# Recognition of ribosomal protein bS6 by a minibinder

A tryptophan, the only one in the target chain, marked the binding site on the β-sheet of small ribosomal subunit protein bS6 from a Chloroflexota bacterium. Its broad indole ring shared the site with aliphatic side chains, charged groups and a tyrosine-bearing loop. A 75-residue minibinder was varied against this surface.

Target sequence: MRDYELVFIAKPSLSDEEVEALTQRVSQLIANNGGEVAEVKPWGRKRLAYAIGDAREGHYVEVRFKMSPAATAELERGLKLTEDIIRYLFTKVGE

Starting binder: GNIEVRAFEVDGKRALIIIENGEANPPLPISEMDREQLEYNIEKLEEYLKYVEDEEEREETREDIEEMKRLLEQQ

Predicted starting complex, target first:
């Protein structure tokens, strides 16, 4: 198990309630892959300094979690299949 | 100064998220930035450098700025 940080950006068209539901789905994806969410920090709606496709805004959400490195590929596959997420990245924390 | 900088690794390449006053860039590897993106990041990192105190973070910020300037000069 290693510590990870995920930042994802959700479509600007989502309401706050929809962003919360999306975040719960991401947390469930992590749990389904044997991970454990430690912290969720919504950064809120932000203007994009440069566009993603035709989006000029997005909802930023930070998630810190623990997971086996072997499971991260399946998590990433699930994130890529999530249409309301327009960008994401995650990295190993500290190391 | 309310600039925050978060660094990430995307496919083995360094990417930054710079946050200021309700604006943030989407993460993109430095090696993949176009001219406007490089100029934006340089401007924000130079401002950030004015008040960041951690010496390791200062050195990393300088290195990022120098790499971005090199790429900008190539194009």
């Amino acid at each position: 198990m290693r510590d990870y940080e995920l930042v994802f950006i959700a479509k600007p068209s989502l309401s706050d309630e929809e962003v919360e539901a999306l975040t719960q789905r991401v947390s469930q994806l992590i749990a389904n892959n044997g991970g454990e969410v430690a912290e969720v920090k919504p950064w809120g709606r932000k203007r994009l300094a440069y566009a993603i496709g035709d989006a000029r805004e997005g909802h930023y959400v930070e998630v810190r979690f623990k997971m086996s490195p072997a499971a991260t590929a399946e998590l990433e596959r699930g994130l890529k299949l999530t249409e309301d997420i327009i960008r994401y990245l995650f990295t190993k924390v500290g190391e | 100064g309310n600039i925050e900088v978060r660094a990430f690794e995307v496919d083995g390449k360094r990417a930054l998220i710079i946050i200021e006053n309700g604006e943030a860039n989407p993460p993109l590897p430095i090696s993949e930035m176009d001219r406007e993106q490089l100029e934006y990041n340089i401007e924000k990192l130079e401002e950030y450098l004015k008040y960041v105190e951690d010496e390791e973070e200062r050195e990393e910020t300088r290195e990022d700025i120098e790499e971005m300037k090199r790429l900008l000069e190539q194009q």

Every structure described here, and every gain, loss or lack of change in binding, was estimated by computation rather than measured.

In the starting model, the binder's first two strands laid R6, F8, V10, I17 and I19 against a target surface that included W43, V7 and L89. The following binder loop made backbone hydrogen bonds with target R47 and A49, and the first helix met target A49 and Y50. Each mutant was compared with the baseline, the best design up to that point. All mutations were in the binder.

## P26L/Q37V

Computed binding went down when P26L in the loop was combined with Q37V in the first helix. Both original residues had rested on target Y50, and the proline also on I52. The mutant could not be placed reliably on the target, so neither its contacts nor the share of each mutation could be established.

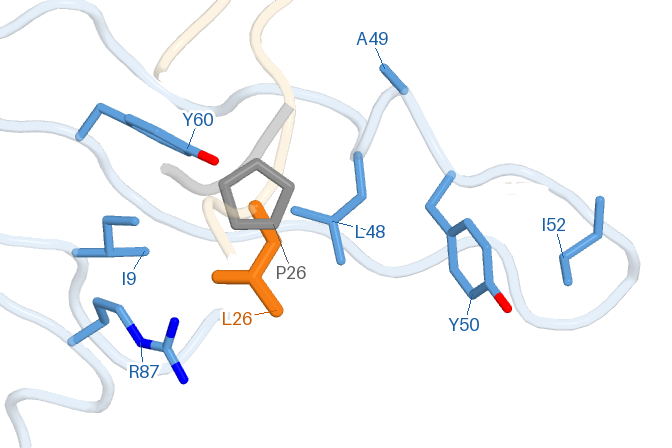
Binder mutation P26L, with the old side chain gray, the new one orange and target residues, including Y50, I52 and R87, blue. Here and below, any dashes link polar atoms that lie close in one sampled model; the text follows the consensus of the predictions, so the two can differ.

## E23Y

The loop mutant E23Y was predicted to bind worse. Glutamate had lain against target R47 and A49, whereas tyrosine kept only the R47 contact. Removing a negative charge beside the arginine may have added to the cost, although no salt bridge had been modelled there.

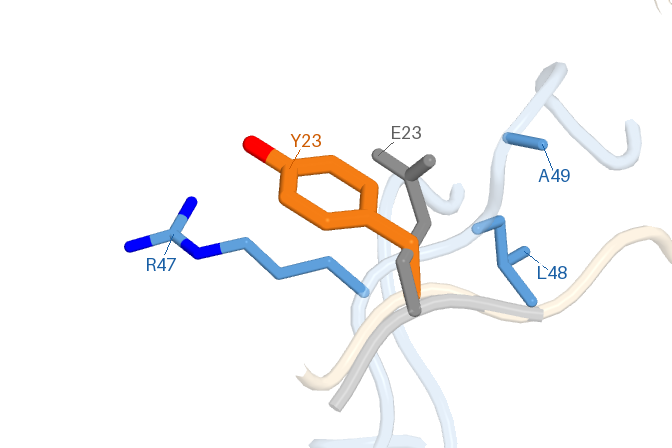
Binder mutation E23Y beside target R47, L48 and A49.

## P27F

P27F, farther along the loop, was inferior by the score. Proline had packed against target R87 and L89 and made a backbone hydrogen bond to R87. Phenylalanine additionally reached V7, I9, Y60 and Y88, but the hydrogen bond disappeared. The wider contact apparently could not make up for the backbone geometry that proline supplied.

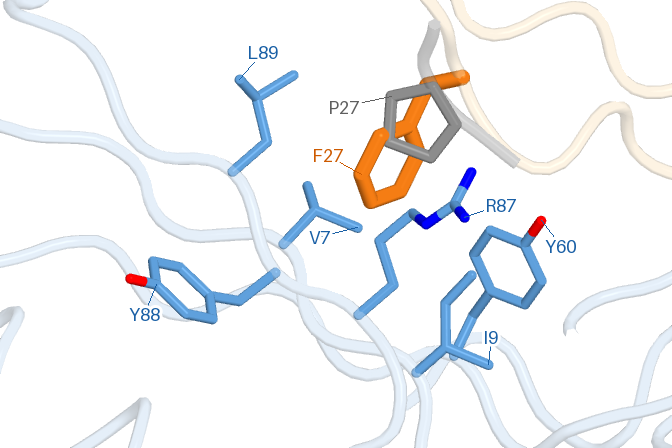
Binder mutation P27F among target V7, I9, Y60, R87, Y88 and L89.

## E9S/V10T

With E9S/V10T in the first strand, computed binding went up. E9 had only grazed target F90 and T91, and serine similarly brushed T91, K92 and E95. Threonine gave up valine's packing on target L89 for a faint contact with T91.

These contacts did not explain the gain. Removing a negative charge near target E95 may have helped, as may threonine's suitability for exposed strands, but neither mutation was tested alone. The double mutant became the baseline.

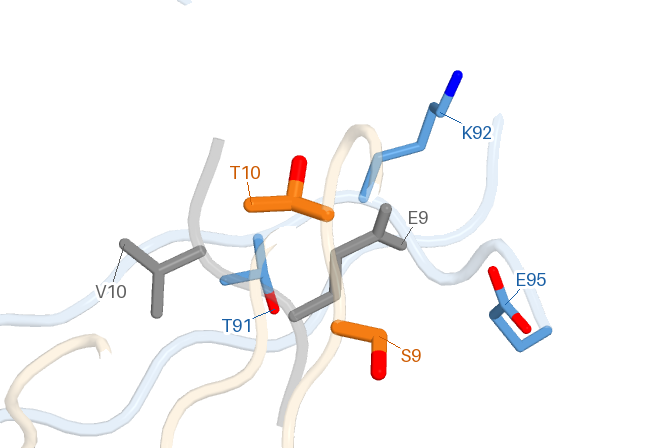
E9S/V10T near target T91, K92 and E95, with the old binder laid onto the new pose.

## L28Y

The loop mutation L28Y left computed binding essentially unchanged. Leucine had made no lasting contact with the target. Tyrosine packed against target Y50 and R87 and hydrogen-bonded to R87, while binder Y40 also gained contact with Y50. The cost of taking polar groups out of water may have offset these additions, and leucine was retained.

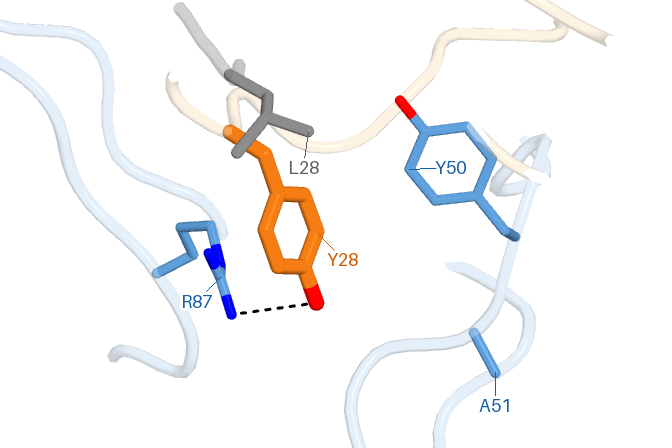
Binder mutation L28Y with target Y50, A51 and R87.

## R6Y/N25F

Pairing R6Y in the first strand with N25F in the loop gave a mutant predicted to bind far worse. R6 had lain on target W43 and formed a salt bridge with E62, though close to the like charge of R64. N25 had hydrogen-bonded to target Y50 and, through a backbone interaction, to Y60. No dependable pose emerged for the mutant. Losing the salt bridge or crowding the loop could each have contributed.

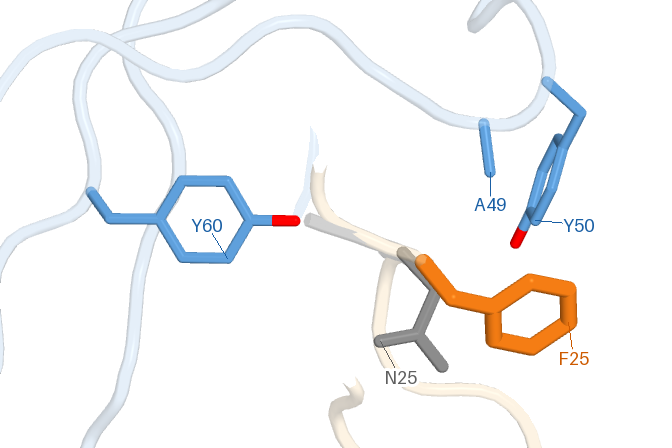
Binder mutation N25F near target A49, Y50 and Y60.

## Y40R

Computed binding went down with Y40R in the first helix. The tyrosine had packed on target A49, while arginine instead hydrogen-bonded to that residue's backbone. Elsewhere, binder S9 gained a backbone hydrogen bond to target T91, and binder N25 lost its bond to target Y50. A flat ring probably covered the small, nonpolar alanine better than a flexible, charged chain did.

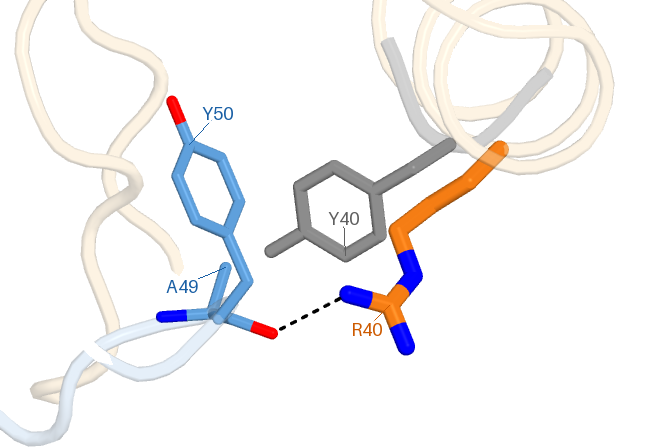
Binder mutation Y40R beside target A49 and Y50.

## F8I/I17E

F8I/I17E, which altered the first and second strands, was far inferior by the score. F8 had covered target E5, V7 and L89, and I17 had met V7, W43 and Y60. The mutant's position on the target was uncertain. Burying a carboxylate in this largely nonpolar patch was a plausible cause, but its effect could not be separated from the loss of the phenyl ring.

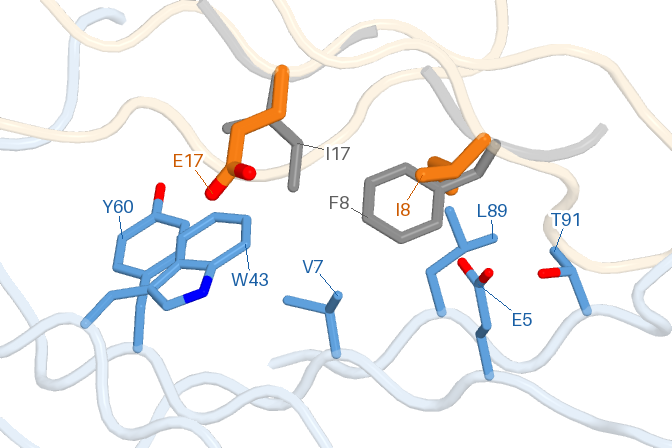
F8I/I17E laid onto the earlier design's pose, with target E5, V7, W43, Y60 and L89.

## N41H

The first-helix mutant N41H was predicted to bind better. Asparagine, hydrogen-bonded to target Y50 in the starting design, only skimmed it in the baseline, whereas histidine packed against it. The imidazole, which offers both a flat face and hydrogen-bonding nitrogens, may have engaged the tyrosine more readily.

Binder P27 also gained contact with target V7, while binder F8 left target L89 and binder N25 lost its hydrogen bond to Y50. N41H joined E9S/V10T in the baseline.

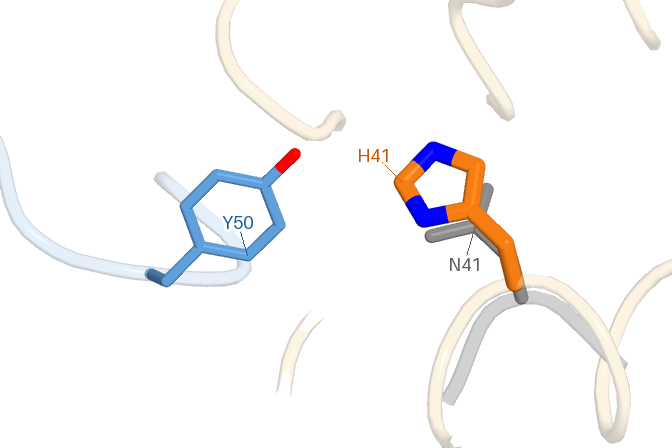
Binder mutation N41H next to target Y50.

## A24I/P26F

Computed binding fell steeply with the loop mutations A24I/P26F. Isoleucine preserved the backbone pairing with target R47 and A49 and reached W43, but lost alanine's backbone hydrogen bond to Y60. Phenylalanine added target I9 and I86 and traded proline's packing on Y50 for a backbone hydrogen bond.

Binder F8 and S9 gained contacts, but R6, T10 and I17 lost their packing on target W43, T91 and Y60, respectively. The added bulk seemed to have reseated the binder, although neither mutation could be singled out.

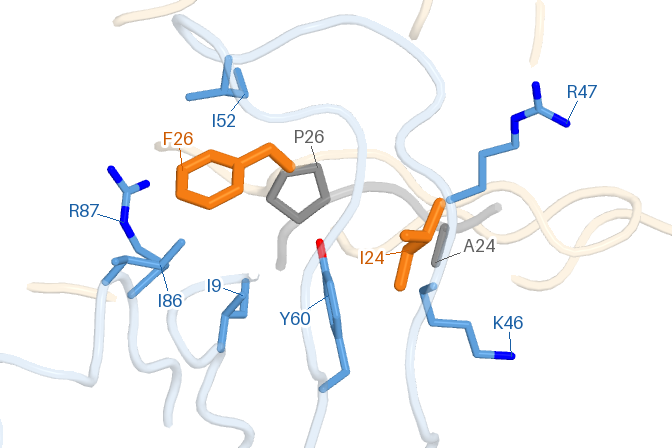
Binder mutations A24I/P26F with target I9, K46, R47, I52, Y60, I86 and R87.

## P27V

The loop mutant P27V was predicted to bind much worse. Valine kept proline's contacts with target V7 and L89 and the backbone hydrogen bond to R87, but no longer packed on I9 or R87. Binder I17 also lost target Y60. Since phenylalanine had fared poorly too, the position appeared to depend on proline's compact ring and restrained backbone more than on nonpolar character alone.

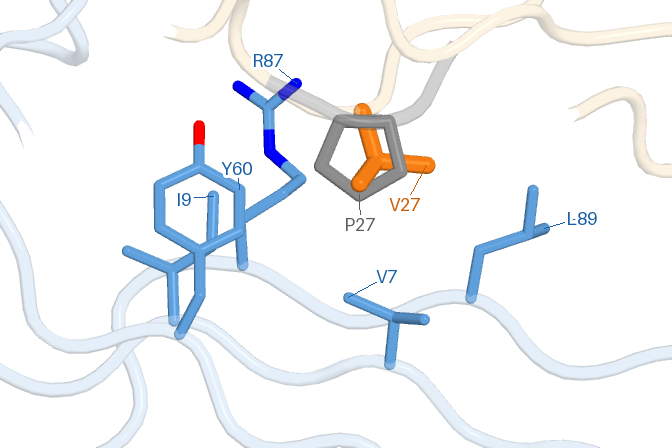
Binder mutation P27V among target V7, I9, Y60, R87 and L89.

## G12S/I17R

G12S in a loop, together with I17R in the second strand, was far inferior by the score. G12 had no persistent target contact, whereas I17 had sat against target V7, W43 and Y60. The mutant yielded no trustworthy complex. Charges of both signs at position 17 had now accompanied large losses, suggesting a need for a nonpolar side chain, though each had come with a second mutation.

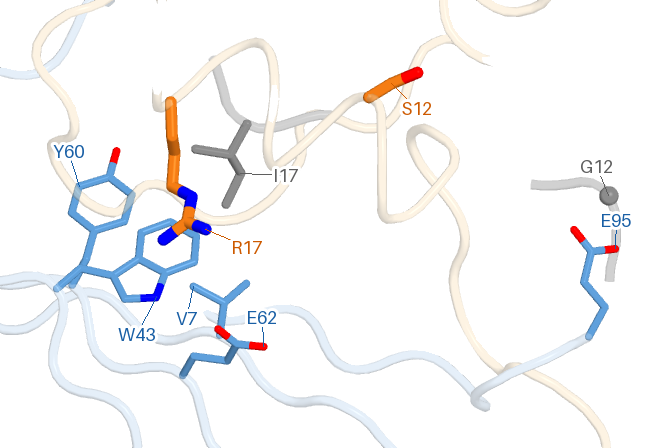
G12S/I17R laid onto the earlier design's pose, with target V7, W43, Y60, E62 and E95.

## R6I/N25G

Computed binding went down sharply for R6I/N25G, in the first strand and the loop. R6 had contacted target W43 and E62, and N25 had contacted Y50 and Y60. The mutant's contacts could not be assigned with confidence. Isoleucine could not form the salt bridge, and glycine removed a side chain while probably loosening the loop. As with R6Y/N25F, either position might have been responsible.

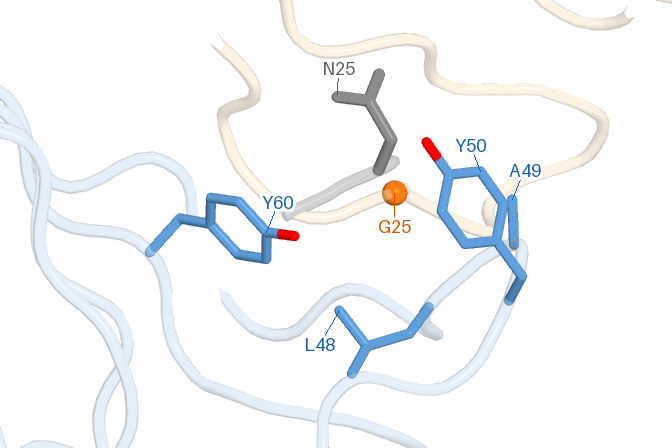
Binder mutation N25G near target L48, A49, Y50 and Y60.

## G22D

The single loop mutation G22D made predicted binding far worse. Glycine had formed a backbone-to-backbone hydrogen bond with target R47, and with aspartate no reliable binding arrangement was found. Glycine tolerates close approaches and backbone angles that other residues resist, and that freedom probably mattered more than any attraction between aspartate and the target's K46 or R47.

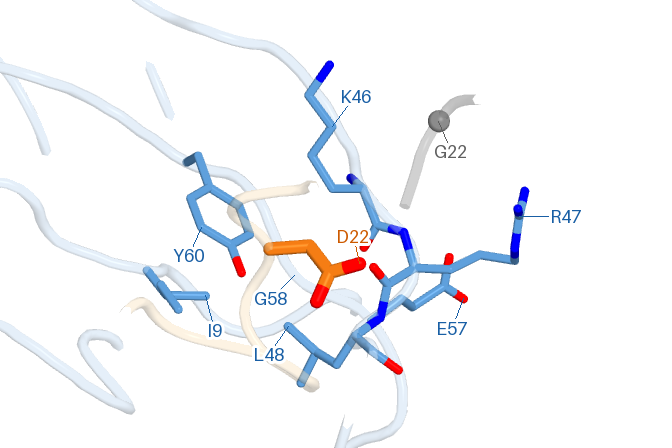
G22D laid onto the earlier design's pose, with target residues including K46, R47, E57 and Y60.

## P26A

P26A, in the same loop, was markedly inferior by the score. Proline had touched target Y50, I52 and R87, but alanine reached only I52. Binder I17 and P27 both lost target V7, and binder F8 exchanged target E5 for L89. This mutant isolated position 26, previously changed only in pairs, and suggested that the proline both filled its own niche and helped position the rest of the interface.

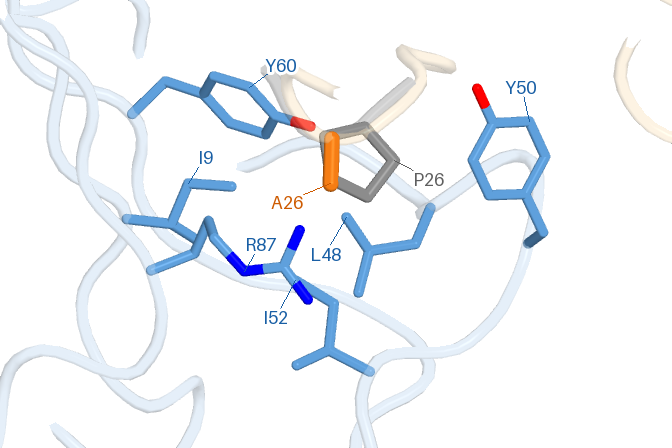
Binder mutation P26A with target residues including Y50, I52 and R87.

## P29F

With the loop mutation P29F, computed binding went up. This proline had made no sustained contact with the target, whereas phenylalanine lay on target L89 and T91. Binder F8 also gained T91, binder H41 switched from packing on target Y50 to hydrogen bonding with it, and binder P27 lost target V7. The new ring probably helped by covering available nonpolar surface on the sheet, and the mutation was kept.

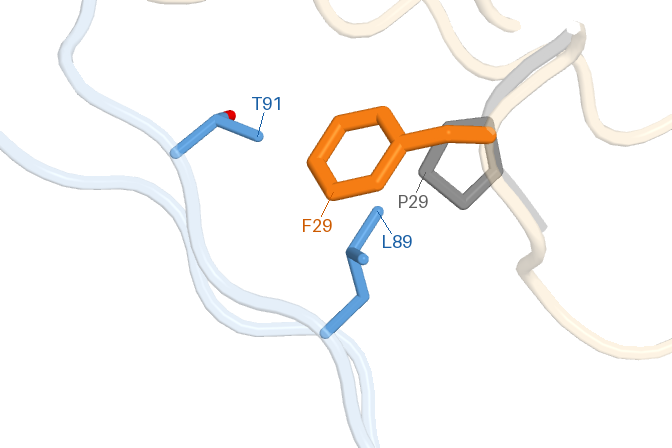
Binder mutation P29F beside target L89 and T91.

## The combined design, E9S/V10T/P29F/N41H

The best design overall carried E9S/V10T/P29F/N41H. It was predicted to bind far better than the starting binder, and its interface was modelled with confidence.

Final binder: GNIEVRAFSTDGKRALIIIENGEANPPLFISEMDREQLEYHIEKLEEYLKYVEDEEEREETREDIEEMKRLLEQQ

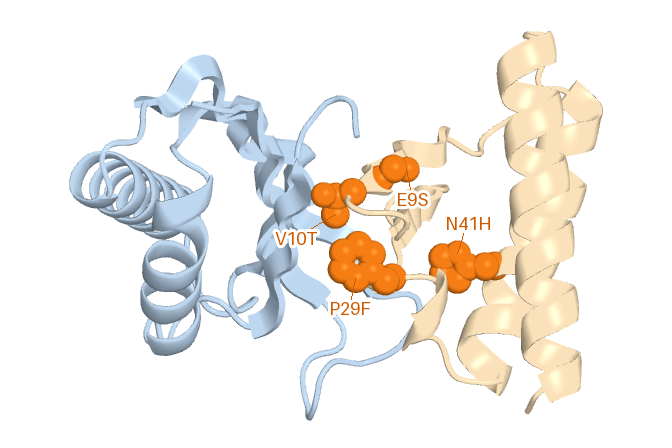
The final complex, with the target pale blue, the binder pale orange and side chains that differ from the start as orange spheres.

## What the predictions favored

On the target's sheet, the predictions favored nonpolar cover: binder F8 and I17 over V7, and I17 and the unvaried I19 against W43. Binder R6 combined packing on W43 with a salt bridge to target E62. The case for keeping R6 and F8, and for avoiding charge at position 17, rested on double mutants.

In the binder loop, they favored glycine at 22, glutamate over tyrosine at 23, and proline at 26 and 27, with less direct support for alanine at 24 and asparagine at 25. Every mutant that altered this stretch was predicted to bind worse, even when a bulkier side chain reached more of the target.

The gains came around the edges of this core, from an aromatic ring at binder position 29 over target L89 and T91, histidine at 41 facing target Y50, and serine and threonine together at 9 and 10. Tyrosine suited position 40 better than arginine. Overall, the predictions favored preserving the closely fitted loop and the nonpolar strand contacts while adjusting positions that had touched the target only lightly or not at all.